# Reading side-chain swaps in a minibinder against an isochorismatase-like protein

The binder covers a surface formed by two target helices and the long tail at the target's C-terminus, where charged side chains border small, greasy ones. The target is a bacterial protein containing an isochorismatase-like domain, and the binder has 91 residues.

Target sequence: MLNTLAEKVRPEHCAVLLVDVQNDFCADGGAIHREGRDLSLVQAMIPRLERFLGAARAAGVKCVWIKNVYNTGPNWYLSEVWLEQARRRRKGAYVQYPVCEPGEWNGDFFQIRPRADEAVVTKHRYGAFESTDLDLVLRSQGIRTVIMTGIATNVCVETTARQAFLRDYYVVFTSDCTATFTQVEHDTTLNNIDQFFGQVASAEDVLACWPACGSIPAARLRMAP

Starting binder: MKKDLSVAQRILIILDKIDAEFRGNFEDDYVDFLGYIRFIVKAVVRASDTSSPDELRKLFISLFSEHFDLDDPKIAELGSQLADLVVKALE

A model of the two together, with the target as the first chain:
Amino acid sequence: MLNTLAEKVRPEHCAVLLVDVQNDFCADGGAIHREGRDLSLVQAMIPRLERFLGAARAAGVKCVWIKNVYNTGPNWYLSEVWLEQARRRRKGAYVQYPVCEPGEWNGDFFQIRPRADEAVVTKHRYGAFESTDLDLVLRSQGIRTVIMTGIATNVCVETTARQAFLRDYYVVFTSDCTATFTQVEHDTTLNNIDQFFGQVASAEDVLACWPACGSIPAARLRMAP
Amino acid sequence: MKKDLSVAQRILIILDKIDAEFRGNFEDDYVDFLGYIRFIVKAVVRASDTSSPDELRKLFISLFSEHFDLDDPKIAELGSQLADLVVKALE
């Protein structure tokens, strides 16, 4: 039994999940921006996640990236149920204009991106475990704890956290390396998660549990001339 | 720096100063670089209440050398500049 935050986030058995850090959800001109939603909280979060990512890598913590693919040339993934919801609520997204196309800017990573040695799991629904290899990837690496980061706090991140809990993972949900589009939606998810599905912690609380520099120095600096 | 700041607050202040000074010096490895620097800064901040500025500078350089090749003159100069910035910020 892992009784403390420090035990839960020990580098040998935890993974950072980076959920949906893609242009459609984060960038001006992406799908969320075109829906008229405010990106200020998301864009303010990204620098915090950048620092957290660097520190997790330096501590030897595995980072697993979750990437949506929704619209494809022939439609392989969007059910009539998805399209009914999108027509009613998403102001043209998925129907009049594509979201998270494979190989396109809208589906590409925003500002931070995986290294070659970091797994990328593609999903087609809100929850990252839904019809994906995520559980296999995590269990094959001996992961007992998932550290939740990314977008959107109350949608894909929360759904994924609840799925992880139901699969008997310890869940550490970062309060400040997750973001959604309003503070009230964000705070509501944090309360639900902390009460029923895991443990809310700040990025700093997690970082405080990690040892000084990892045992394998990997960085090769590419400095400007 | 105020002595009533937590270790975490001191680290954040120092990382903000490093970011302002050095982010422009990197093409593509800055995220990973800053990740290693954070742990070095943490060790130096923890030692700062019991160590002299010279001891803190030596500690920084020692830890920096575990991850970065000081035989490269650009890397050695970077390490020296970082050590000076960190020690000065803790005064």
């Amino acid at each position: 039994m892992l009784n403390t935050l420090a035990e839960k986030v020990r580098p040998e058995h935890c993974a950072v999940l980076l959920v949906d850090v893609q242009n459609d959800f984060c960038a001006d001109g992406g799908a969320i921006h075109r829906e008229g939603r405010d990106l200020s909280l998301v864009q303010a979060m990204i620098p915090r996640l950048e620092r957290f990512l660097g520190a997790a890598r330096a501590a030897g913590v595995k980072c697993v990236w979750i990437k949506n693919v929704y619209n494809t040339g022939p439609n392989w993934y969007l059910s009539e149920v998805w399209l009914e919801q999108a027509r009613r609520r998403r102001k043209g997204a998925y129907v009049q204009y594509p979201v998270c196309e494979p190989g396109e800017w809208n589906g590409d990573f925003f500002q931070i991106r995986p290294r070659a040695d970091e797994a990328v799991v593609t999903k087609h629904r809100y929850g990252a475990f839904e019809s994906t290899d995520l559980d296999l990837v995590l269990r094959s690496q001996g992961i007992r704890t998932v550290i939740m980061t990314g977008i959107a706090t109350n949608v894909c991140v929360e759904t994924t956290a609840r799925q992880a809990f139901l699969r008997d993972y310890y869940v550490v949900f970062t309060s400040d390396c997750t973001a959604t589009f309003t503070q009230v939606e964000h705070d509501t998810t944090l309360n639900n998660i902390d009460q029923f599905f895991g443990q809310v912690a700040s990025a700093e609380d997690v970082l405080a549990c990690w040892p000084a520099c990892g045992s394998i120095p990997a960085a090769r600096l590419r400095m400007a001339p | 720096m105020k002595k009533d700041l937590s270790v975490a607050q001191r680290i954040l202040i120092i990382l903000d100063k490093i970011d302002a000074e050095f982010r422009g010096n990197f093409e593509d490895d800055y995220v990973d670089f800053l990740g290693y620097i954070r742990f070095i800064v943490k060790a130096v901040v923890r030692a700062s209440d019991t160590s002299s500025p010279d001891e803190l500078r030596k500690l920084f350089i020692s830890l920096f050398s575990e991850h970065f090749d000081l035989d490269d003159p650009k890397i050695a100069e970077l390490g020296s500049q970082l050590a000076d910035l960190v020690v000065k910020a803790l005064e």

All structures and outcomes here are computed predictions, not measurements. Each design makes its swaps in the reference, meaning the best binder so far.

## K42R

K42, in the binder's second helix, only grazes target L207, A208 and W210. What does arginine do here?

Result: Predicted binding is greatly improved, and this design becomes the reference. R42 hydrogen-bonds to the backbone of target L207 and W210, although binder F39 loses touch with target P211. Arginine's broad, donor-rich tip probably reaches carbonyls that lysine serves poorly.

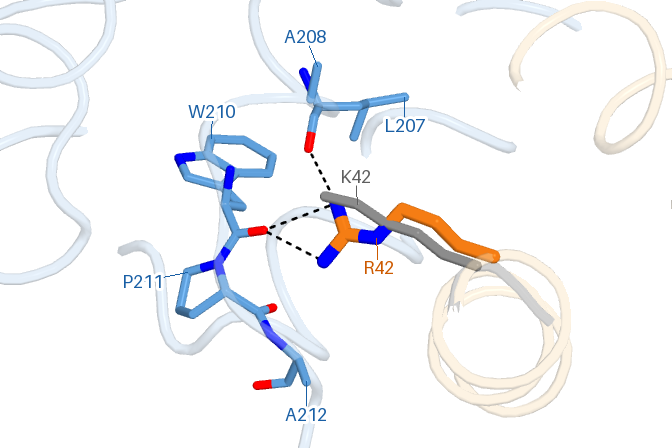
K42R beside target L207, A208 and W210, with the old side chain gray, the new one orange and target residues blue. Here and below, any dashes link polar atoms that lie close in one sampled model; the text counts only contacts that most of the models share.

## L15K/F68M

L15, in the binder's first helix, brushes target R51, while loop residue F68 rests on target L221. How do lysine and methionine compare?

Result: The design falls far behind in the prediction, with no reliable docked position. Lysine may be repelled by R51, or methionine may replace the ring poorly; the two cannot be separated.

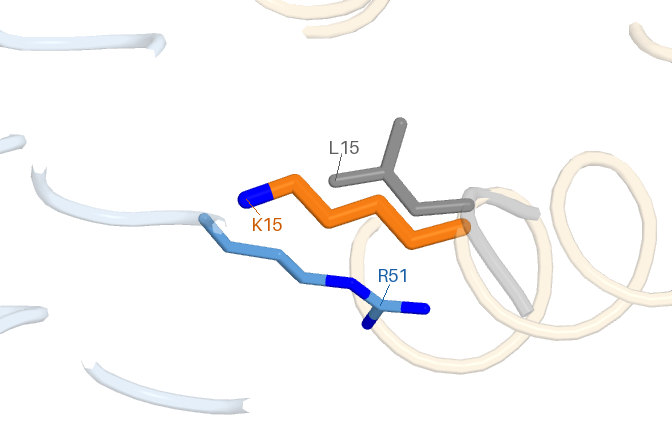
L15K near target R51, overlaid on the earlier design's pose.

## F68N/D69N

Binder F68 lies against target L221, and its neighbor D69 forms a salt bridge with target R220. What if both become asparagine?

Result: Predicted binding is sharply reduced, and the binder's placement becomes uncertain. Giving up a hydrophobic contact and a charge pair together plausibly loosens this loop's hold on the tail.

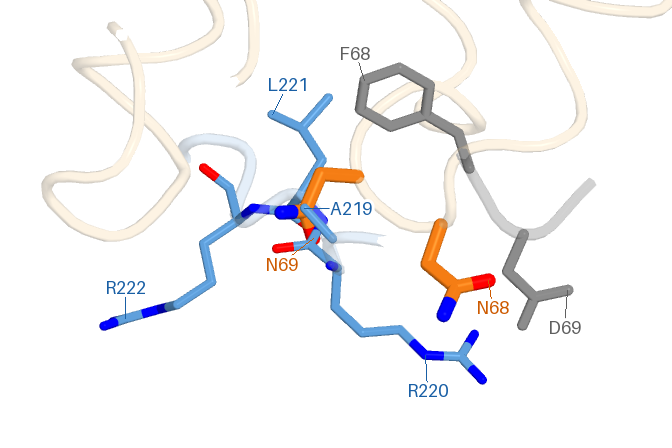
F68N/D69N near target R220 and L221, overlaid on the earlier design's pose.

## D28W/D69Y

Binder loop residue D28 lightly touches target R222, and binder D69 pairs with target R220. How do aromatic rings fare in their place?

Result: This design comes out far behind, without a dependable predicted pose. Bulky rings replace acids beside the tail's arginines, so crowding or lost attraction could be responsible.

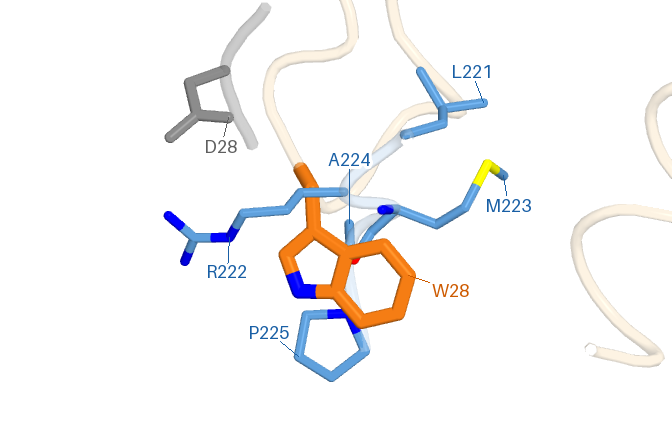
D28W near target L221, R222 and M223, overlaid on the earlier design's pose.

## V31T/E66M

V31, in the binder's second helix, sits against target E50 and L53. E66, in its third helix, has no consistent target contact. What follows from threonine and methionine?

Result: Predicted binding drops steeply. T31 keeps valine's contacts and adds a hydrogen bond to target E50, while M66 makes no lasting contact. The contacts do not explain the loss, and either swap could cause it.

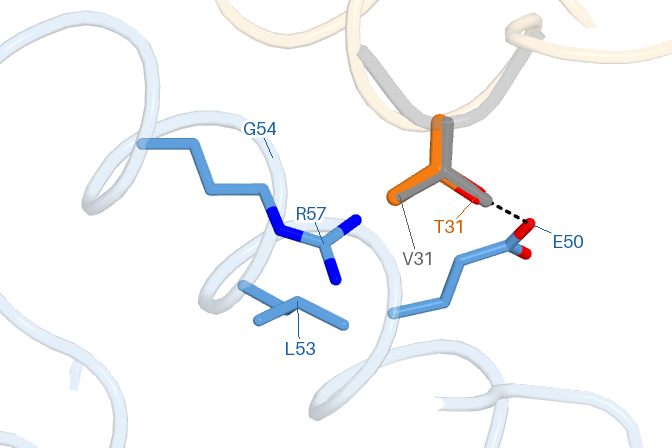
V31T among target E50, L53, G54 and R57.

## L12F

L12, in the binder's first helix, has only glancing contact with target R51. What does a larger, aromatic side chain change?

Result: The design comes out behind in the prediction. F12 still just skims R51, and binder E27 loses contact with target M223. The ring adds bulk without adding interface, and may shift the binder's own packing.

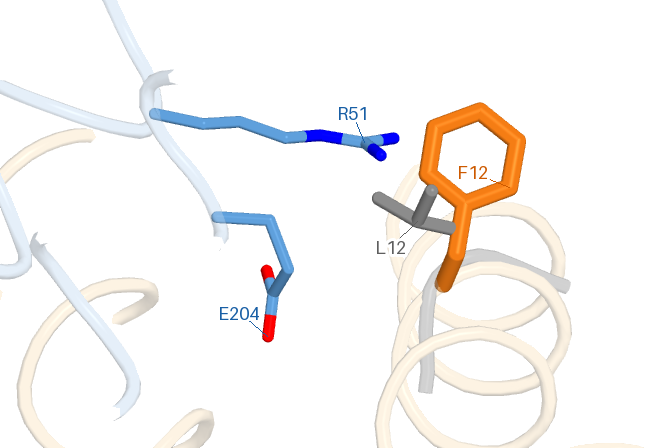
L12F near target R51 and E204.

## D16T

D16, also in the binder's first helix, makes a salt bridge with target R51. What happens with threonine?

Result: Predicted binding is greatly reduced, and no convincing pose emerges. This lone swap suggests that the charge pair is an anchor, though threonine's branched shape may also suit the helix poorly.

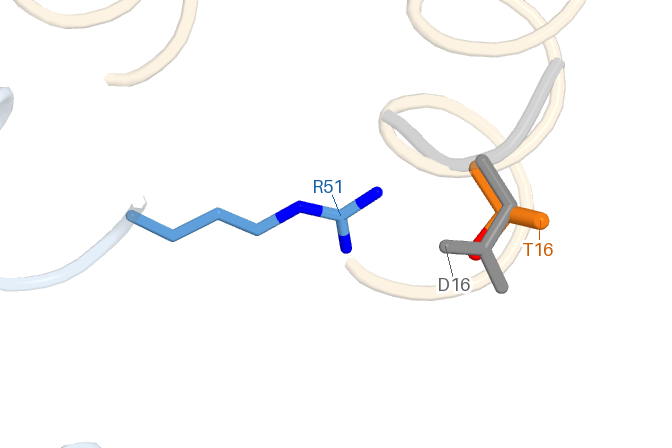
D16T near target R51, overlaid on the earlier design's pose.

## N25Q/D29G

Binder N25, ending the first helix, makes a backbone hydrogen bond with target A224. D29, in the following loop, is at the fringe of target R220 and R222. How do glutamine and glycine affect this stretch?

Result: The pair comes out ahead in the prediction and becomes the reference. Q25 keeps the bond to A224, while G29 and binder D28 gain backbone bonds with target R220 and R222, respectively. Binder Y36 and F39 pick up target S215 and P211, though binder E27 and I75 lose contacts with the tail. Glycine's flexibility may let the loop lie alongside the tail, but neither swap is tested alone.

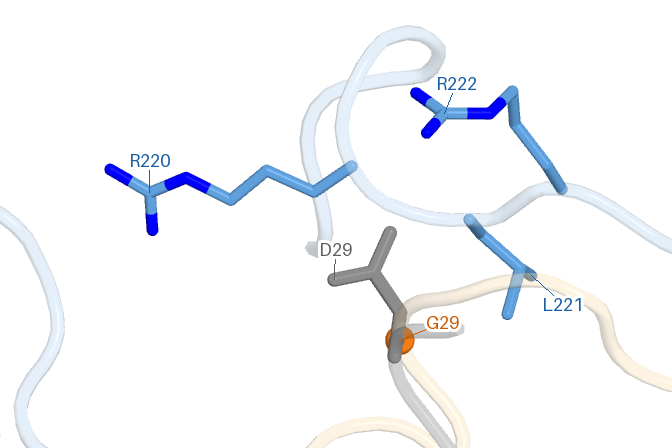
D29G beside target R220, L221 and R222.

## D32S/F68Y

D32, in the binder's second helix, forms salt bridges with target R57 and R115. Binder F68 now leans on target I216 and L221. What do serine and tyrosine bring?

Result: The design lands far behind in the prediction, with its docking unresolved. Serine cannot balance the arginines' charge, and tyrosine puts a hydroxyl near greasy side chains. Either could be costly.

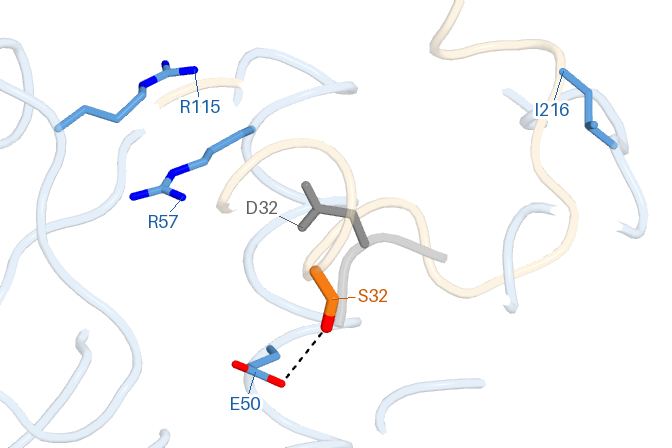
D32S near target E50, R57 and R115.

## D28E/R38Y

Binder D28 now holds target R222 through a backbone bond, side-chain packing and a salt bridge. R38, in the binder's second helix, pairs with target E204 and touches target L207. What about glutamate and tyrosine?

Result: Predicted binding is improved, so both swaps enter the reference. E28 preserves the interactions with R222, and Y38 hydrogen-bonds to E204 while lying against L207. Binder L34 and F39 gain contacts with target R51 and A59. The helix may seat more snugly, though the credit belongs to the pair.

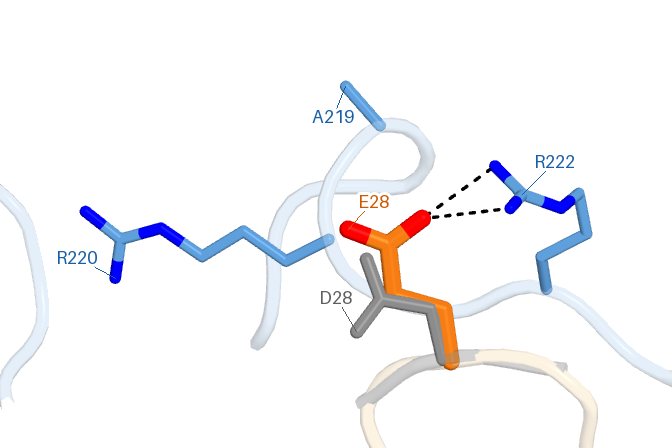
D28E beside target A219, R220 and R222.

## V31M

Binder V31 nestles against target E50 and L53. How does the longer methionine fit?

Result: Predicted binding is reduced. M31 keeps those contacts and reaches target G54 and I112, while binder Y38 adds packing against target E204. Touching more residues does not help here. Together with the threonine design, this hints that the site favors a compact, nonpolar side chain.

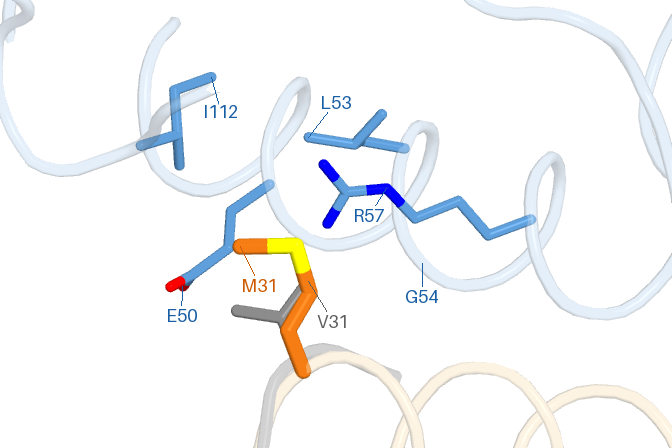
V31M among target E50, L53, G54 and I112.

## E28M/K74H

Binder E28 meets target R222 through both backbone and charge. K74, in the binder's fourth helix, skirts target M223, A224 and P225. What do methionine and histidine do?

Result: Predicted binding is essentially unchanged, and the reference stays. M28 gives up the salt bridge but keeps the backbone bond and lies against target R220 and R222. H74 only brushes target M223. The charge at binder position 28 seems dispensable when a flexible side chain supplies packing.

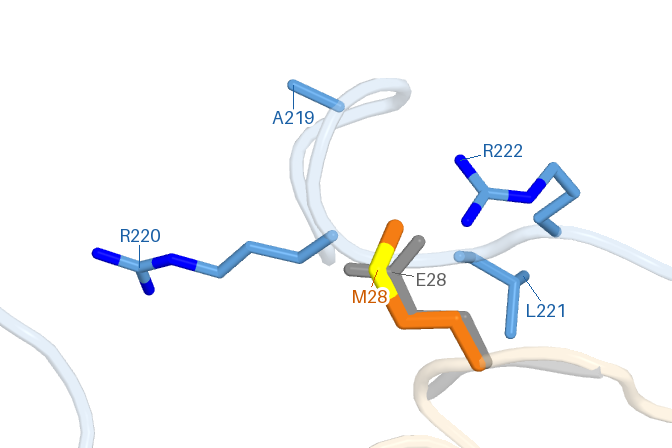
E28M beside target R220, L221 and R222.

## E27D/L78I

Binder loop residue E27 has a backbone bond and a salt bridge with target R222, and also touches target A224. L78, in the binder's fourth helix, contacts target M223. How do their close chemical relatives perform?

Result: The design comes out about level in the prediction and is not kept. D27 loses the salt bridge, retains the backbone bond and adds contact with M223, which I78 also touches. Backbone pairing again appears to matter more than charge in this loop.

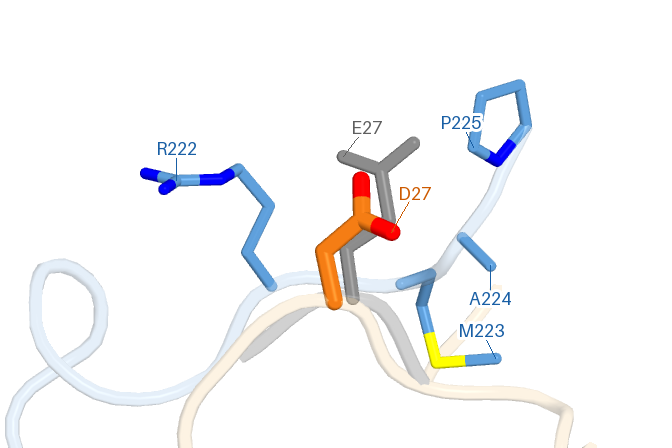
E27D beside target R222, M223 and A224.

## F26L/F68N

Binder loop residue F26 spans target L221 and M223, while binder F68 covers target I216 and L221. What happens with leucine and asparagine?

Result: This design falls behind in the prediction. L26 reaches only M223, and N68 scarcely meets L221. The binder's second helix also changes contacts: Y36 moves from target A58 to L221, and D32 loses its salt bridges with target R57 and R115. Uncovering L221 may unsettle the wider interface, though the share of each swap is unknown.

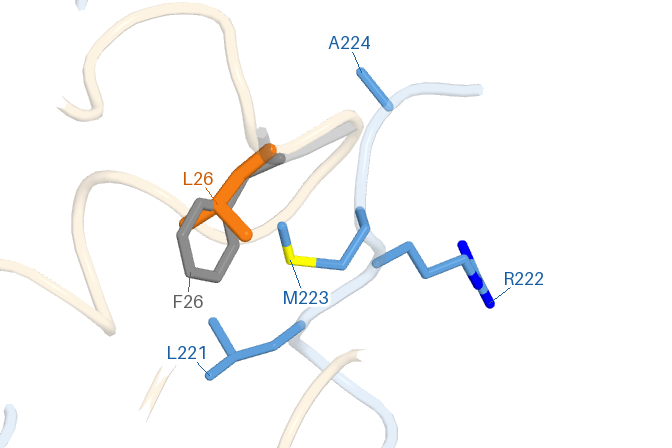
F26L beside target L221, R222 and M223.

## F39I/K74F

F39, in the binder's second helix, sits among target A55, A58, A59, W210, P211 and A212. Binder K74 lies at the edge of the tail's tip. How do isoleucine and phenylalanine compare?

Result: Predicted binding is much reduced. I39 retains only target A55 and A212, and F74 finds no stable contact. Binder R42 loses its bonds to the target backbone, and binder L78 leaves target M223. New contacts with target R51 and E204 do not compensate. An underfilled pocket is the likeliest cause, although K74F may contribute.

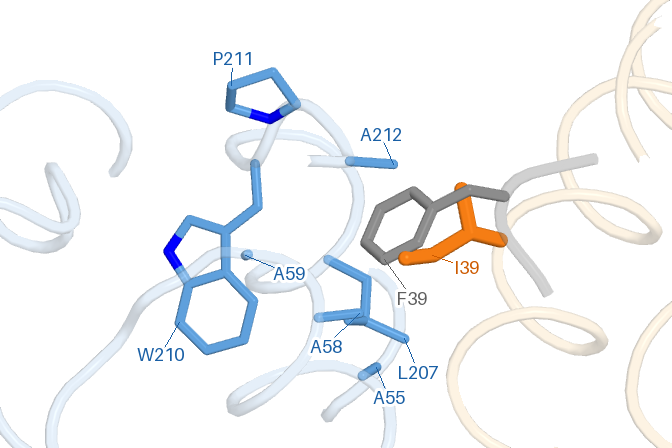
F39I among target A55, A58, A59, W210, P211 and A212.

## F26Y/F33M

Binder F26 rests on target L221 and M223. F33, in the binder's second helix, makes faint contact with target I216 and L221. What do tyrosine and methionine change?

Result: Predicted binding holds about steady, leaving the reference in place. Y26 keeps both partners and M33 settles against L221, while binder V31, L34 and L78 each lose some packing. Keeping a ring at position 26 probably preserves the fit along the tail.

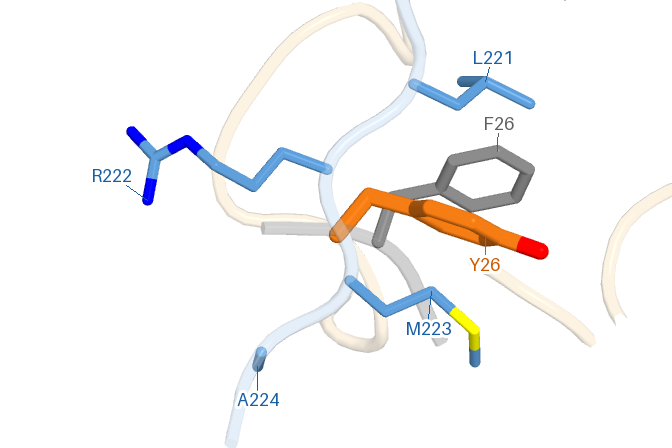
F26Y beside target L221, R222 and M223.

## N25Q/D28E/D29G/R38Y/K42R

The best design overall carries these swaps. It comes out far ahead of the start in the prediction, with a confidently modelled interface.

Final binder: MKKDLSVAQRILIILDKIDAEFRGQFEEGYVDFLGYIYFIVRAVVRASDTSSPDELRKLFISLFSEHFDLDDPKIAELGSQLADLVVKALE

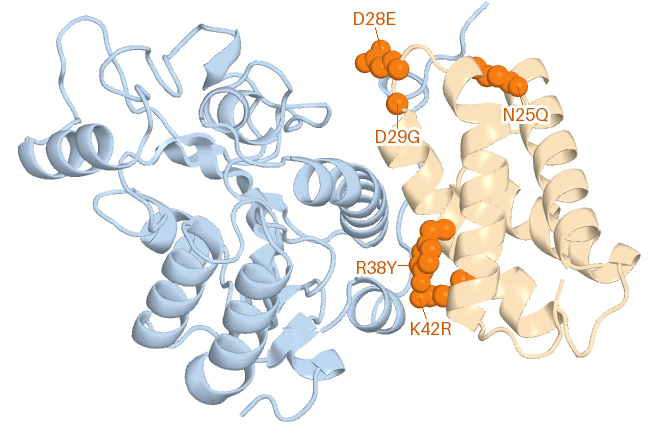
The whole final complex, with the target pale blue, the binder pale orange and side chains that differ from the start as orange spheres.

## What does this target want from a binder?

The predictions favor arginine at binder position 42, bonding to the backbone of target L207 and W210. Nearby, they favor phenylalanine at 39 in the alanine-lined pocket beside target W210, and tyrosine at 38 does well against target E204 and L207 when accompanied by D28E.

Along the target's first contact helix, they favor complementary charges. Binder D16 at target R51 has the clearest support. D32 at target R57 and R115 also looks important, while binder D19 and R23 form untested pairs with target R51 and E50. Compact valine suits binder position 31.

At the target's tail, the predictions favor backbone pairing by binder residues 25 to 29, with glycine at 29 part of an improved pair and some freedom of side chain at 27 and 28. Rings at binder positions 26 and 68 cover target L221. Every design replacing F68 falls behind, as does every one replacing D69, although each includes another swap.

The predictions discourage removing the anchoring acids, shrinking the interface rings, and adding bulk at binder positions 12 or 31. An extra contact is no guarantee of better predicted binding.